Side-chain changes in a minibinder against a TNase-like protein

The target is a TNase-like domain-containing protein from Mesorhizobium: MCRLTLALAFVLTCGPVSAAEHWFAHDGDTLWHDKKRVQLRGIDAPELSQACLDAADNIWPCGRYARDHIRHLIATGDVSCIIEGKDRYDNDVGVCFVGGIDLGRDLVKHGLAVADKQAPRYLAEEREARIAKRNLWAGNFVDPGVI

The starting binder, a 94-residue minibinder: NMTEKQKEALKYKVIKAMQPLVEEIFKELNKKIGKGNLKKVAKEFSKEVKKLFKIIEEIVENSDMPEDELEEYLKKLMKKKLKKLLKKLLKKYQ

The two are predicted to dock like this:
């Protein structure tokens, strides 16, 4: 759609404007889009306030790491979600992707969330993270649902 | 009055601004508190910061302050509360 001045100057009167939808991560398992919240199905991430212990028994901000990981992922491209239901607080519950990456799967695989046993979708990924002692699994943490 | 999007962005800005202080707090805790107590400290820190986040959320939802002034107020409040929390944890567990 840009007019081009002959050879001398390719005058682009406009570039494509990507209206990338703004998605915002509250914590490691909650996304915000427009006026709605989406809970990532099949995972429980540490709350934003949560601190954990690493392999050396030092305190680290595991909740922030989980949130920052998902914020990094959603910054790489467009988010798309398949909404599968609602929770008891009327939030959408779904599976969300960026560039073919399942966000919930990626968090569990990196040990930044646990797999939800009552919606078992990522148990293999959790086993992998646990065996590799990634992040949460390197030390001690309180079950995300307790805090 | 702020929109819901502006309120969420404000809360994020305030919490993000505290990251360097939290890192310093964790360095102090890891240095000064014995290994056997750090699990209890992590648990108590998590609970107290959750309460602080709830207070921040309530203030953002109910304040009529201009956004710029509210942001500075919340940053000062959160910094003060986090410094108090460090002192409390050191006194209790050191």
């Amino acid at each position: 759609m840009c007019r081009l001045t002959l050879a001398l100057a390719f005058v682009l009167t406009c570039g494509p404007v990507s209206a990338a939808e703004h998605w915002f991560a509250h914590d490691g398992d909650t996304l915000w889009h427009d006026k709605k919240r989406v809970q990532l199905r099949g995972i429980d991430a540490p709350e934003l306030s949560q601190a954990c212990l690493d392999a050396a028994d030092n305190i680290w901000p595991c909740g922030r790491y989980a949130r920052d990981h998902i914020r990094h992922l959603i910054a790489t491209g467009d988010v798309s979600c398949i909404i599968e239901g609602k929770d008891r607080y009327d939030n959408d519950v779904g599976v969300c992707f960026v560039g073919g990456i399942d966000l919930g799967r990626d968090l569990v695989k990196h040990g930044l969330a646990v797999a939800d046993k009552q919606a078992p979708r990522y148990l293999a990924e959790e086993r992998e993270a646990r065996i590799a002692k990634r992040n949460l699994w390197a030390g001690n943490f309180v079950d995300p649902g307790v805090i | 009055n702020m929109t819901e999007k502006q309120k969420e962005a404000l809360k994020y800005k305030v919490i993000k601004a505290m990251q360097p202080l939290v890192e310093e707090i964790f360095k102090e805790l890891n240095k000064k508190i014995g290994k056997g107590n750090l699990k209890k400290v992590a648990k108590e820190f998590s609970k107290e910061v959750k309460k602080l986040f709830k207070i921040i959320e309530e203030i953002v939802e109910n304040s009529d302050m201009p956004e710029d002034e509210l942001e500075e107020y919340l940053k000062k409040l959160m910094k003060k509360k986090l410094k108090k929390l460090l002192k409390k944890l050191l006194k209790k567990y050191q």

The target site includes a loop from Glu47 to Ala51, a stretch of strands and loops from Leu53 to Pro61, and the helical residues Arg64, Arg67 and Arg71, along with His26 and Trp32. The binder meets it with helices 1 and 2. Nothing here has been assayed: all structures and effects on binding are a model's predictions. Every change is in the binder, and each mutant is built on and compared with the current lead, initially the starting sequence.

Problem. What is the expected effect of F26I with N30H on binding?

Solution. Binding is expected to diminish greatly. In helix 1 of the current lead, Phe26 lies against target Ile59, Trp60 and Pro61, while binder Asn30 touches target Asn58 and hydrogen-bonds to the Ile59 backbone. The mutant cannot be placed reliably on the target. Losing the ring's broad nonpolar surface may matter, but the two changes cannot be separated here.

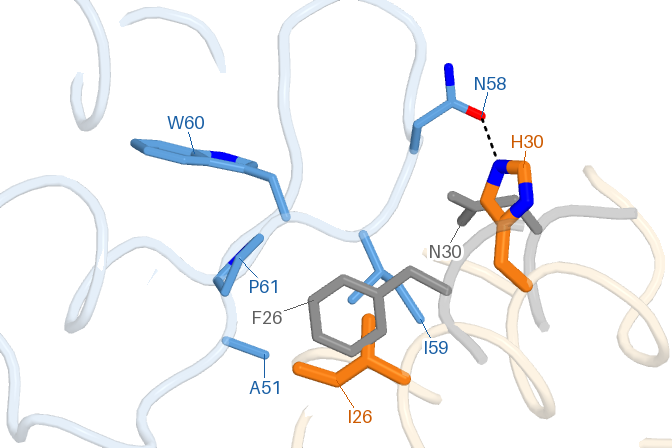
F26I and N30H, with old side chains gray and new ones orange, beside target residues in blue, including Ile59, Trp60 and Pro61. The close-ups each come from a single predicted structure, whose polar contacts are dashed; some don't hold up in repeat predictions, and the text doesn't count them.

Problem. How does binding shift, if at all, with F45H?

Solution. Predicted binding shifts sharply downward. Binder Phe45, in helix 2, only grazes target Ser49 and Ala51, and the mutant yields no dependable complex. Such light contacts do not explain the loss; perhaps the hydrophobic ring supports the binder's own fold.

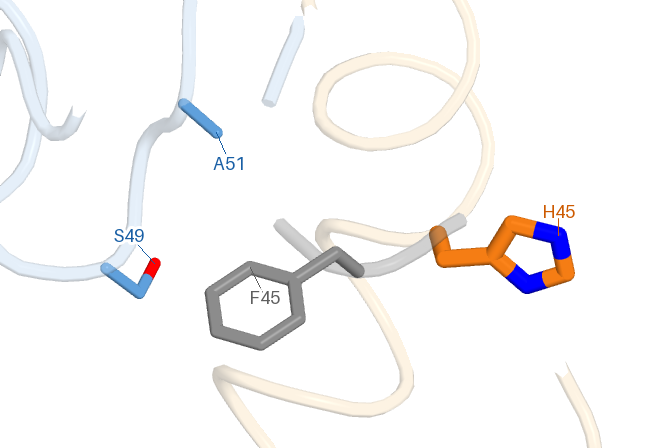
F45H overlaid on the current lead's pose, near target Ser49 and Ala51.

Problem. Which binds more strongly, N30Q or the current lead?

Solution. The current lead is predicted to be far stronger. Glutamine keeps the amide with which binder Asn30 can bond to the target Ile59 backbone, but adds a methylene. The extra length may fit poorly, although the mutant's placement is too uncertain to show this.

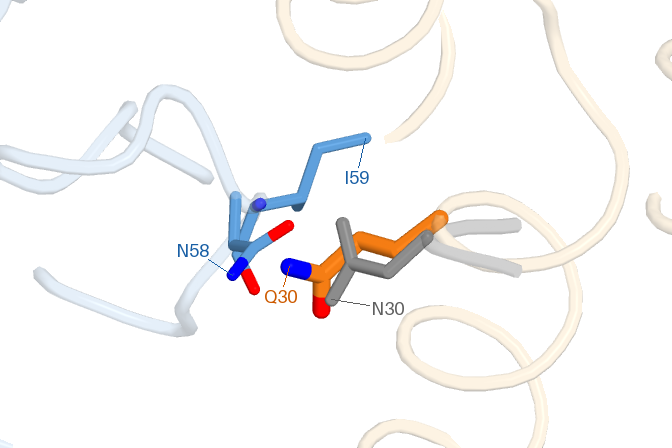
N30Q overlaid on the current lead's pose, near target Asn58 and Ile59.

Problem. Is binding gained or reduced with L38Y?

Solution. It is greatly reduced in the model. Binder Leu38, in helix 2, brushes target Leu53, Asp57 and Ile59. No trustworthy arrangement emerges with tyrosine, whose larger, rigid ring may lack room there.

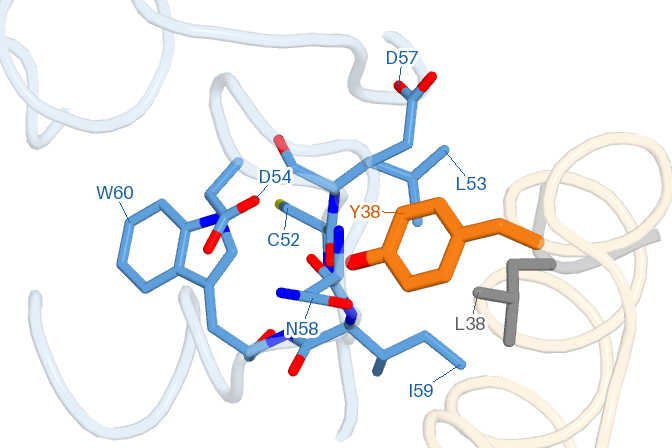
L38Y overlaid on the current lead's pose, near target Leu53, Asp57 and Ile59.

Problem. Will the target be bound less tightly after A42V with S46K?

Solution. Yes, far less tightly, by prediction. In helix 2, Ala42 nestles against target Ala51 and Ile59, and binder Ser46 hydrogen-bonds with target Ser49 and Ala51. The mutant's binding mode is unresolved. Both changes enlarge small residues, and either could disturb the helix's close approach.

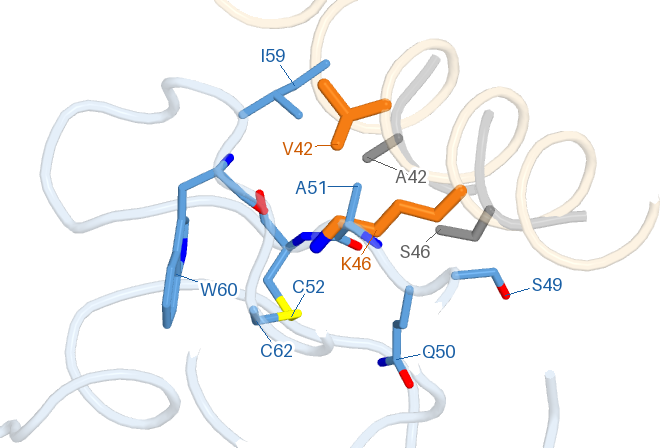
A42V and S46K overlaid on the current lead's pose, near target Ser49, Gln50, Ala51 and Ile59.

Problem. What effect should E23I have on binding?

Solution. It is expected to weaken binding severely. Binder Glu23, in helix 1, forms a salt bridge with target Arg64. Isoleucine cannot pair with that charge, and the model finds no convincing complex, suggesting that this lead depends on its one acid facing the target's arginines.

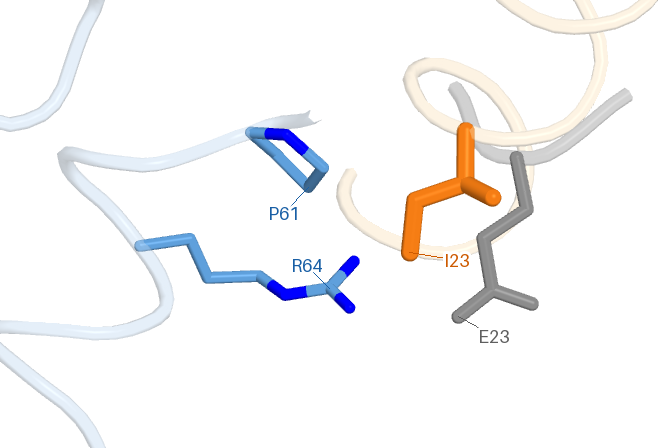
E23I overlaid on the current lead's pose, near target Pro61 and Arg64.

Problem. Does binding move with E4L and L38Y together, and which way?

Solution. Computed binding moves far downward. Binder Glu4, in helix 1, only skims target Trp32, and the mutant's contacts cannot be established. L38Y alone already brings a large loss; E4L does not rescue it, and its own effect is unknown.

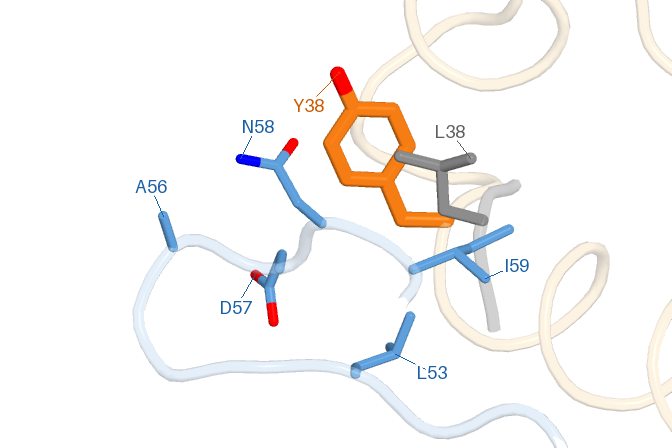
L38Y from the double mutant, overlaid on the current lead's pose near target Leu53, Asp57 and Ile59.

Problem. How does E23D rank against the current lead?

Solution. The mutant is predicted to bind far more strongly and becomes the current lead. Binder Asp23 makes the same salt bridge to target Arg64 as glutamate, so the contacts alone do not explain the gain. The shorter side chain may give up less freedom in holding its charge there.

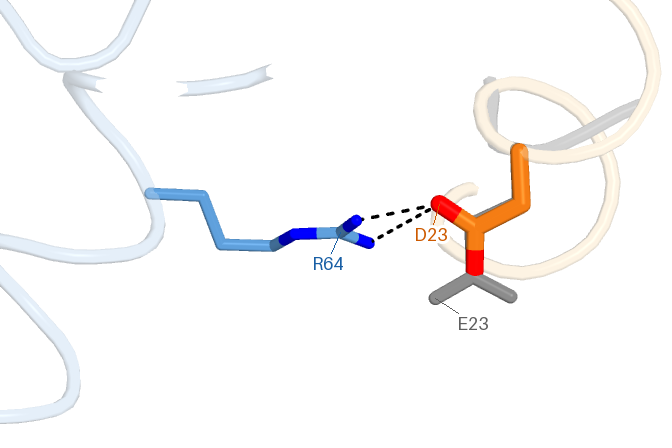
E23D beside target Arg64.

Problem. Do K16D and Q19D together add to binding or reduce it?

Solution. They add to predicted binding, and both join E23D in the current lead. In helix 1, Lys16 has no lasting target contact, whereas Asp16 forms salt bridges with target Arg67 and Arg71. Binder Gln19 rests against target Arg64, whereas Asp19 also pairs with the charges of target Arg64 and Arg67. Binder Tyr12 trades target Arg67 and Arg71 for His26 and Leu48, and binder Ile15 leaves target Leu48. Matching acids to a basic patch probably explains the gain, though neither change can be credited alone.

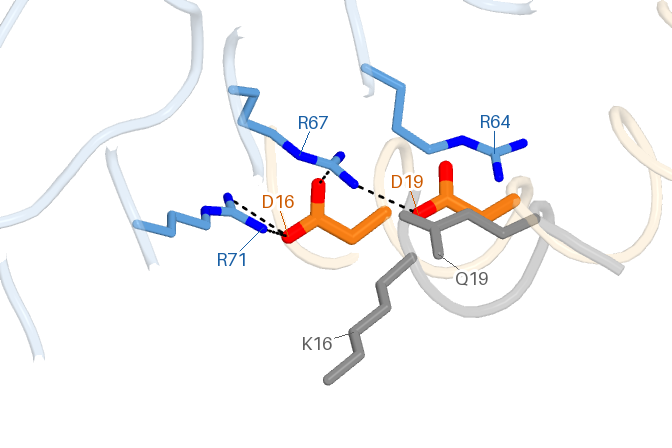
K16D and Q19D beside target Arg64, Arg67 and Arg71.

Problem. Is the target held less tightly after S46Q?

Solution. No, about equally tightly in the model, so the current lead stays. Binder Gln46 exchanges serine's hydrogen bonds with target Ser49 and Ala51 for one to target Glu47, while binder Lys50 loses its packing against that glutamate. The gains and losses appear to balance.

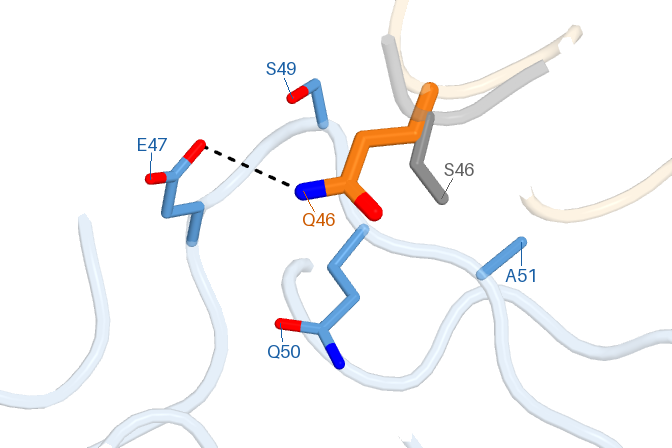
S46Q beside target Glu47, Ser49, Gln50 and Ala51.

Problem. What is expected of D19Q with L38W?

Solution. Binding is expected to fall steeply. Binder Gln19 hydrogen-bonds to target Arg64 but lacks aspartate's salt bridges. Binder Trp38 presses against target Leu53 and Asp57, which lose their packing with binder Lys39 and Lys35. Lost charge and added bulk may both contribute, the latter echoing L38Y.

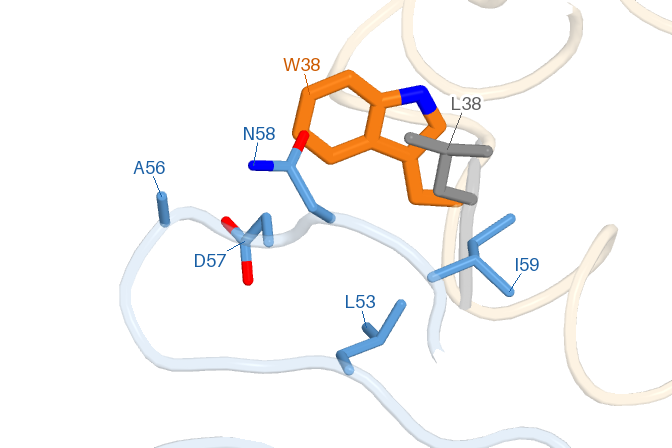
L38W beside target Leu53, Asp57 and Ile59.

Problem. How, if at all, does V49Y shift binding?

Solution. Predicted binding hardly shifts, and the change is not kept. In helix 2, tyrosine touches target Ser49 just as valine does, so the ring finds no new partner. A new contact between binder Lys43 and target Val142 brings no evident benefit.

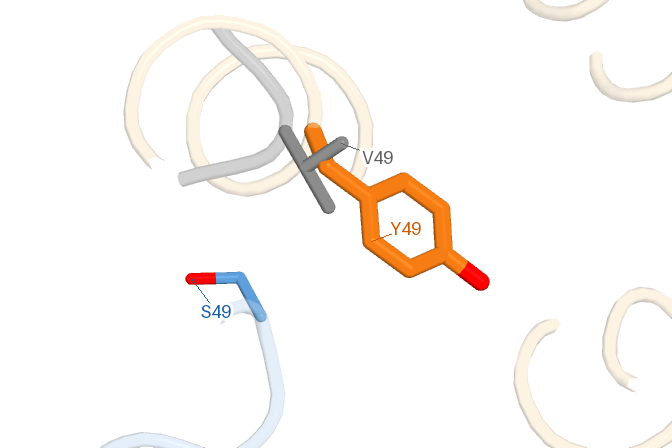
V49Y beside target Ser49.

Problem. Which holds the target more strongly, K35R or the current lead?

Solution. They look equivalent in the model, so Lys35 stays. In helix 2, arginine keeps the positive charge and the contact with target Asp57 but loses lysine's hydrogen bond to target Asn58, which seems dispensable.

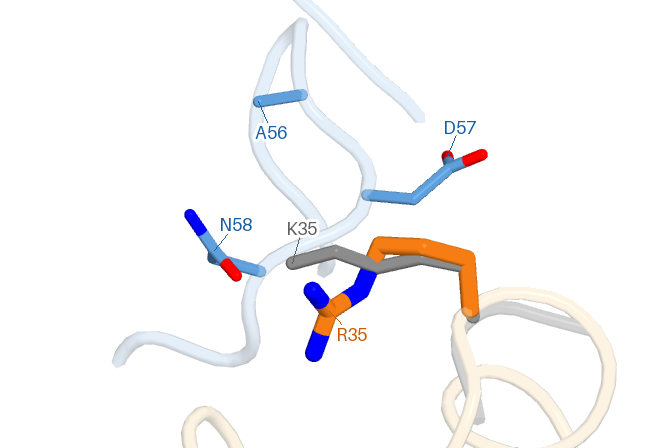
K35R beside target Ala56, Asp57 and Asn58.

Problem. Is binding gained or lost with E8M?

Solution. Neither; computed binding is about unchanged, and the current lead stands. In helix 1, Glu8 leans on target Trp32, and methionine also reaches target His26. Binder Lys5 gains a salt bridge to target Asp34, yet these additions yield no clear advantage.

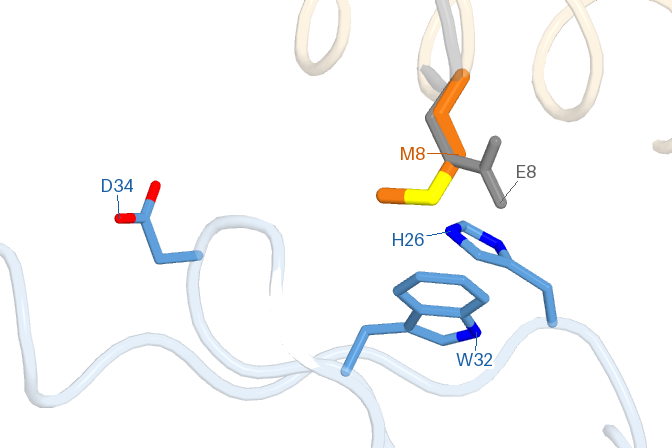
E8M beside target His26, Trp32 and Asp34.

Problem. Will E8W with K50T loosen binding?

Solution. No, predicted binding is about as tight, and neither change is kept. Binder Trp8 spreads over target Phe24, His26 and Trp32. In helix 2, Thr50 replaces lysine's salt bridge to target Glu47 with a hydrogen bond to target Ser49. The changes may each be neutral or may cancel.

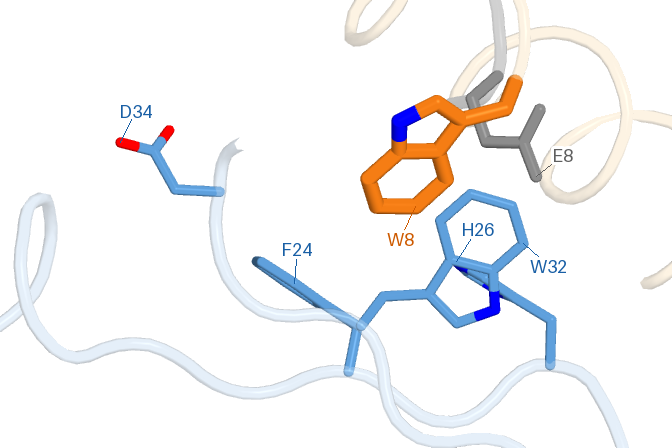
E8W beside target Phe24, His26, Trp32 and Asp34.

Problem. What is the likely effect of D19S with D23L?

Solution. Binding is expected to diminish. Binder Ser19 keeps only a hydrogen bond to target Arg64, and binder Leu23 touches target Pro61 instead of that arginine. Binder Glu8 also leaves target Trp32. Removing the salt bridges of both aspartates is the probable cause.

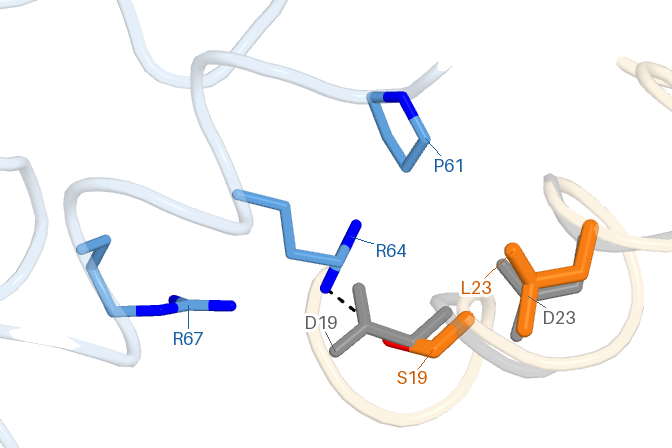
D19S and D23L beside target Pro61, Arg64 and Arg67.

Problem. Does N30T shift binding in either direction?

Solution. Modelled binding stays about level, and Asn30 is retained. Threonine still touches target Asn58 but gives up the packing and backbone hydrogen bond with target Ile59. That bond seems optional in this lead, which suggests that size is the trouble with N30Q, though that change is made on a different lead.

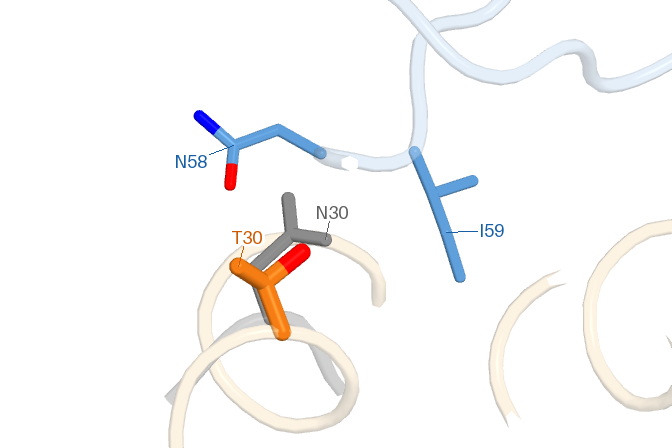
N30T beside target Asn58 and Ile59.

Problem. How does D23T with F53Y rank against the current lead?

Solution. They are predicted to be about equal, so the current lead remains. In helix 2, Tyr53 covers target Leu48 and Ser49 as phenylalanine does. Binder Thr23 loses the salt bridge to target Arg64, while binder Val22 and Ile15 gain contacts with target Arg64 and Leu48, respectively. With binder Asp19 also pairing with that arginine, the acid at position 23 may now matter less.

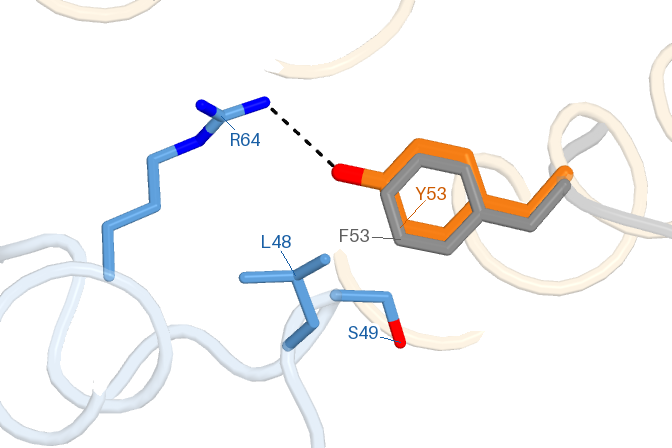
F53Y, with target Leu48, Ser49 and Arg64 drawn.

The best design overall carries K16D, Q19D and E23D and is predicted to bind far better than the start: NMTEKQKEALKYKVIDAMDPLVDEIFKELNKKIGKGNLKKVAKEFSKEVKKLFKIIEEIVENSDMPEDELEEYLKKLMKKKLKKLLKKLLKKYQ

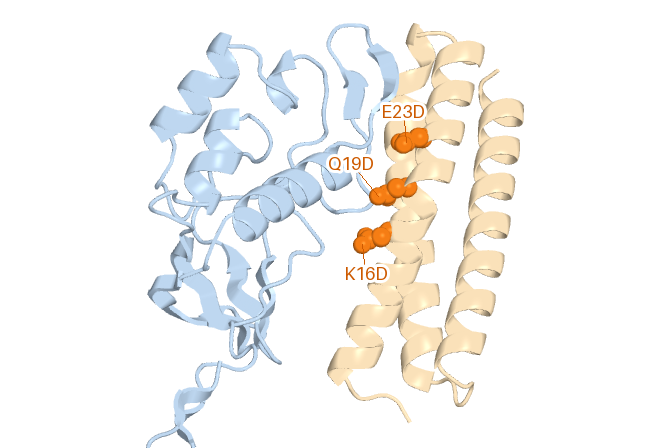
The final complex, with the target pale blue, the binder pale orange and the changed side chains (K16D, Q19D and E23D) as orange spheres.

The predictions favor short acidic side chains at binder positions 16, 19 and 23, facing target Arg64, Arg67 and Arg71. They also favor keeping binder Phe26 against target Ile59, Trp60 and Pro61, and a small Ala42 against target Ala51 and Ile59, although both are tested only in paired changes. Binder position 30 suits a compact polar residue such as asparagine or threonine, and Leu38 and Phe45 are best retained.

Binder positions 8, 35, 49, 50 and 53 accept the alternatives tried without predicted gain, as position 46 does glutamine. The predictions argue against stripping the acids that face the arginines, placing a large aromatic residue at position 38, lengthening position 30, putting histidine at position 45, or combining valine at 42 with lysine at 46.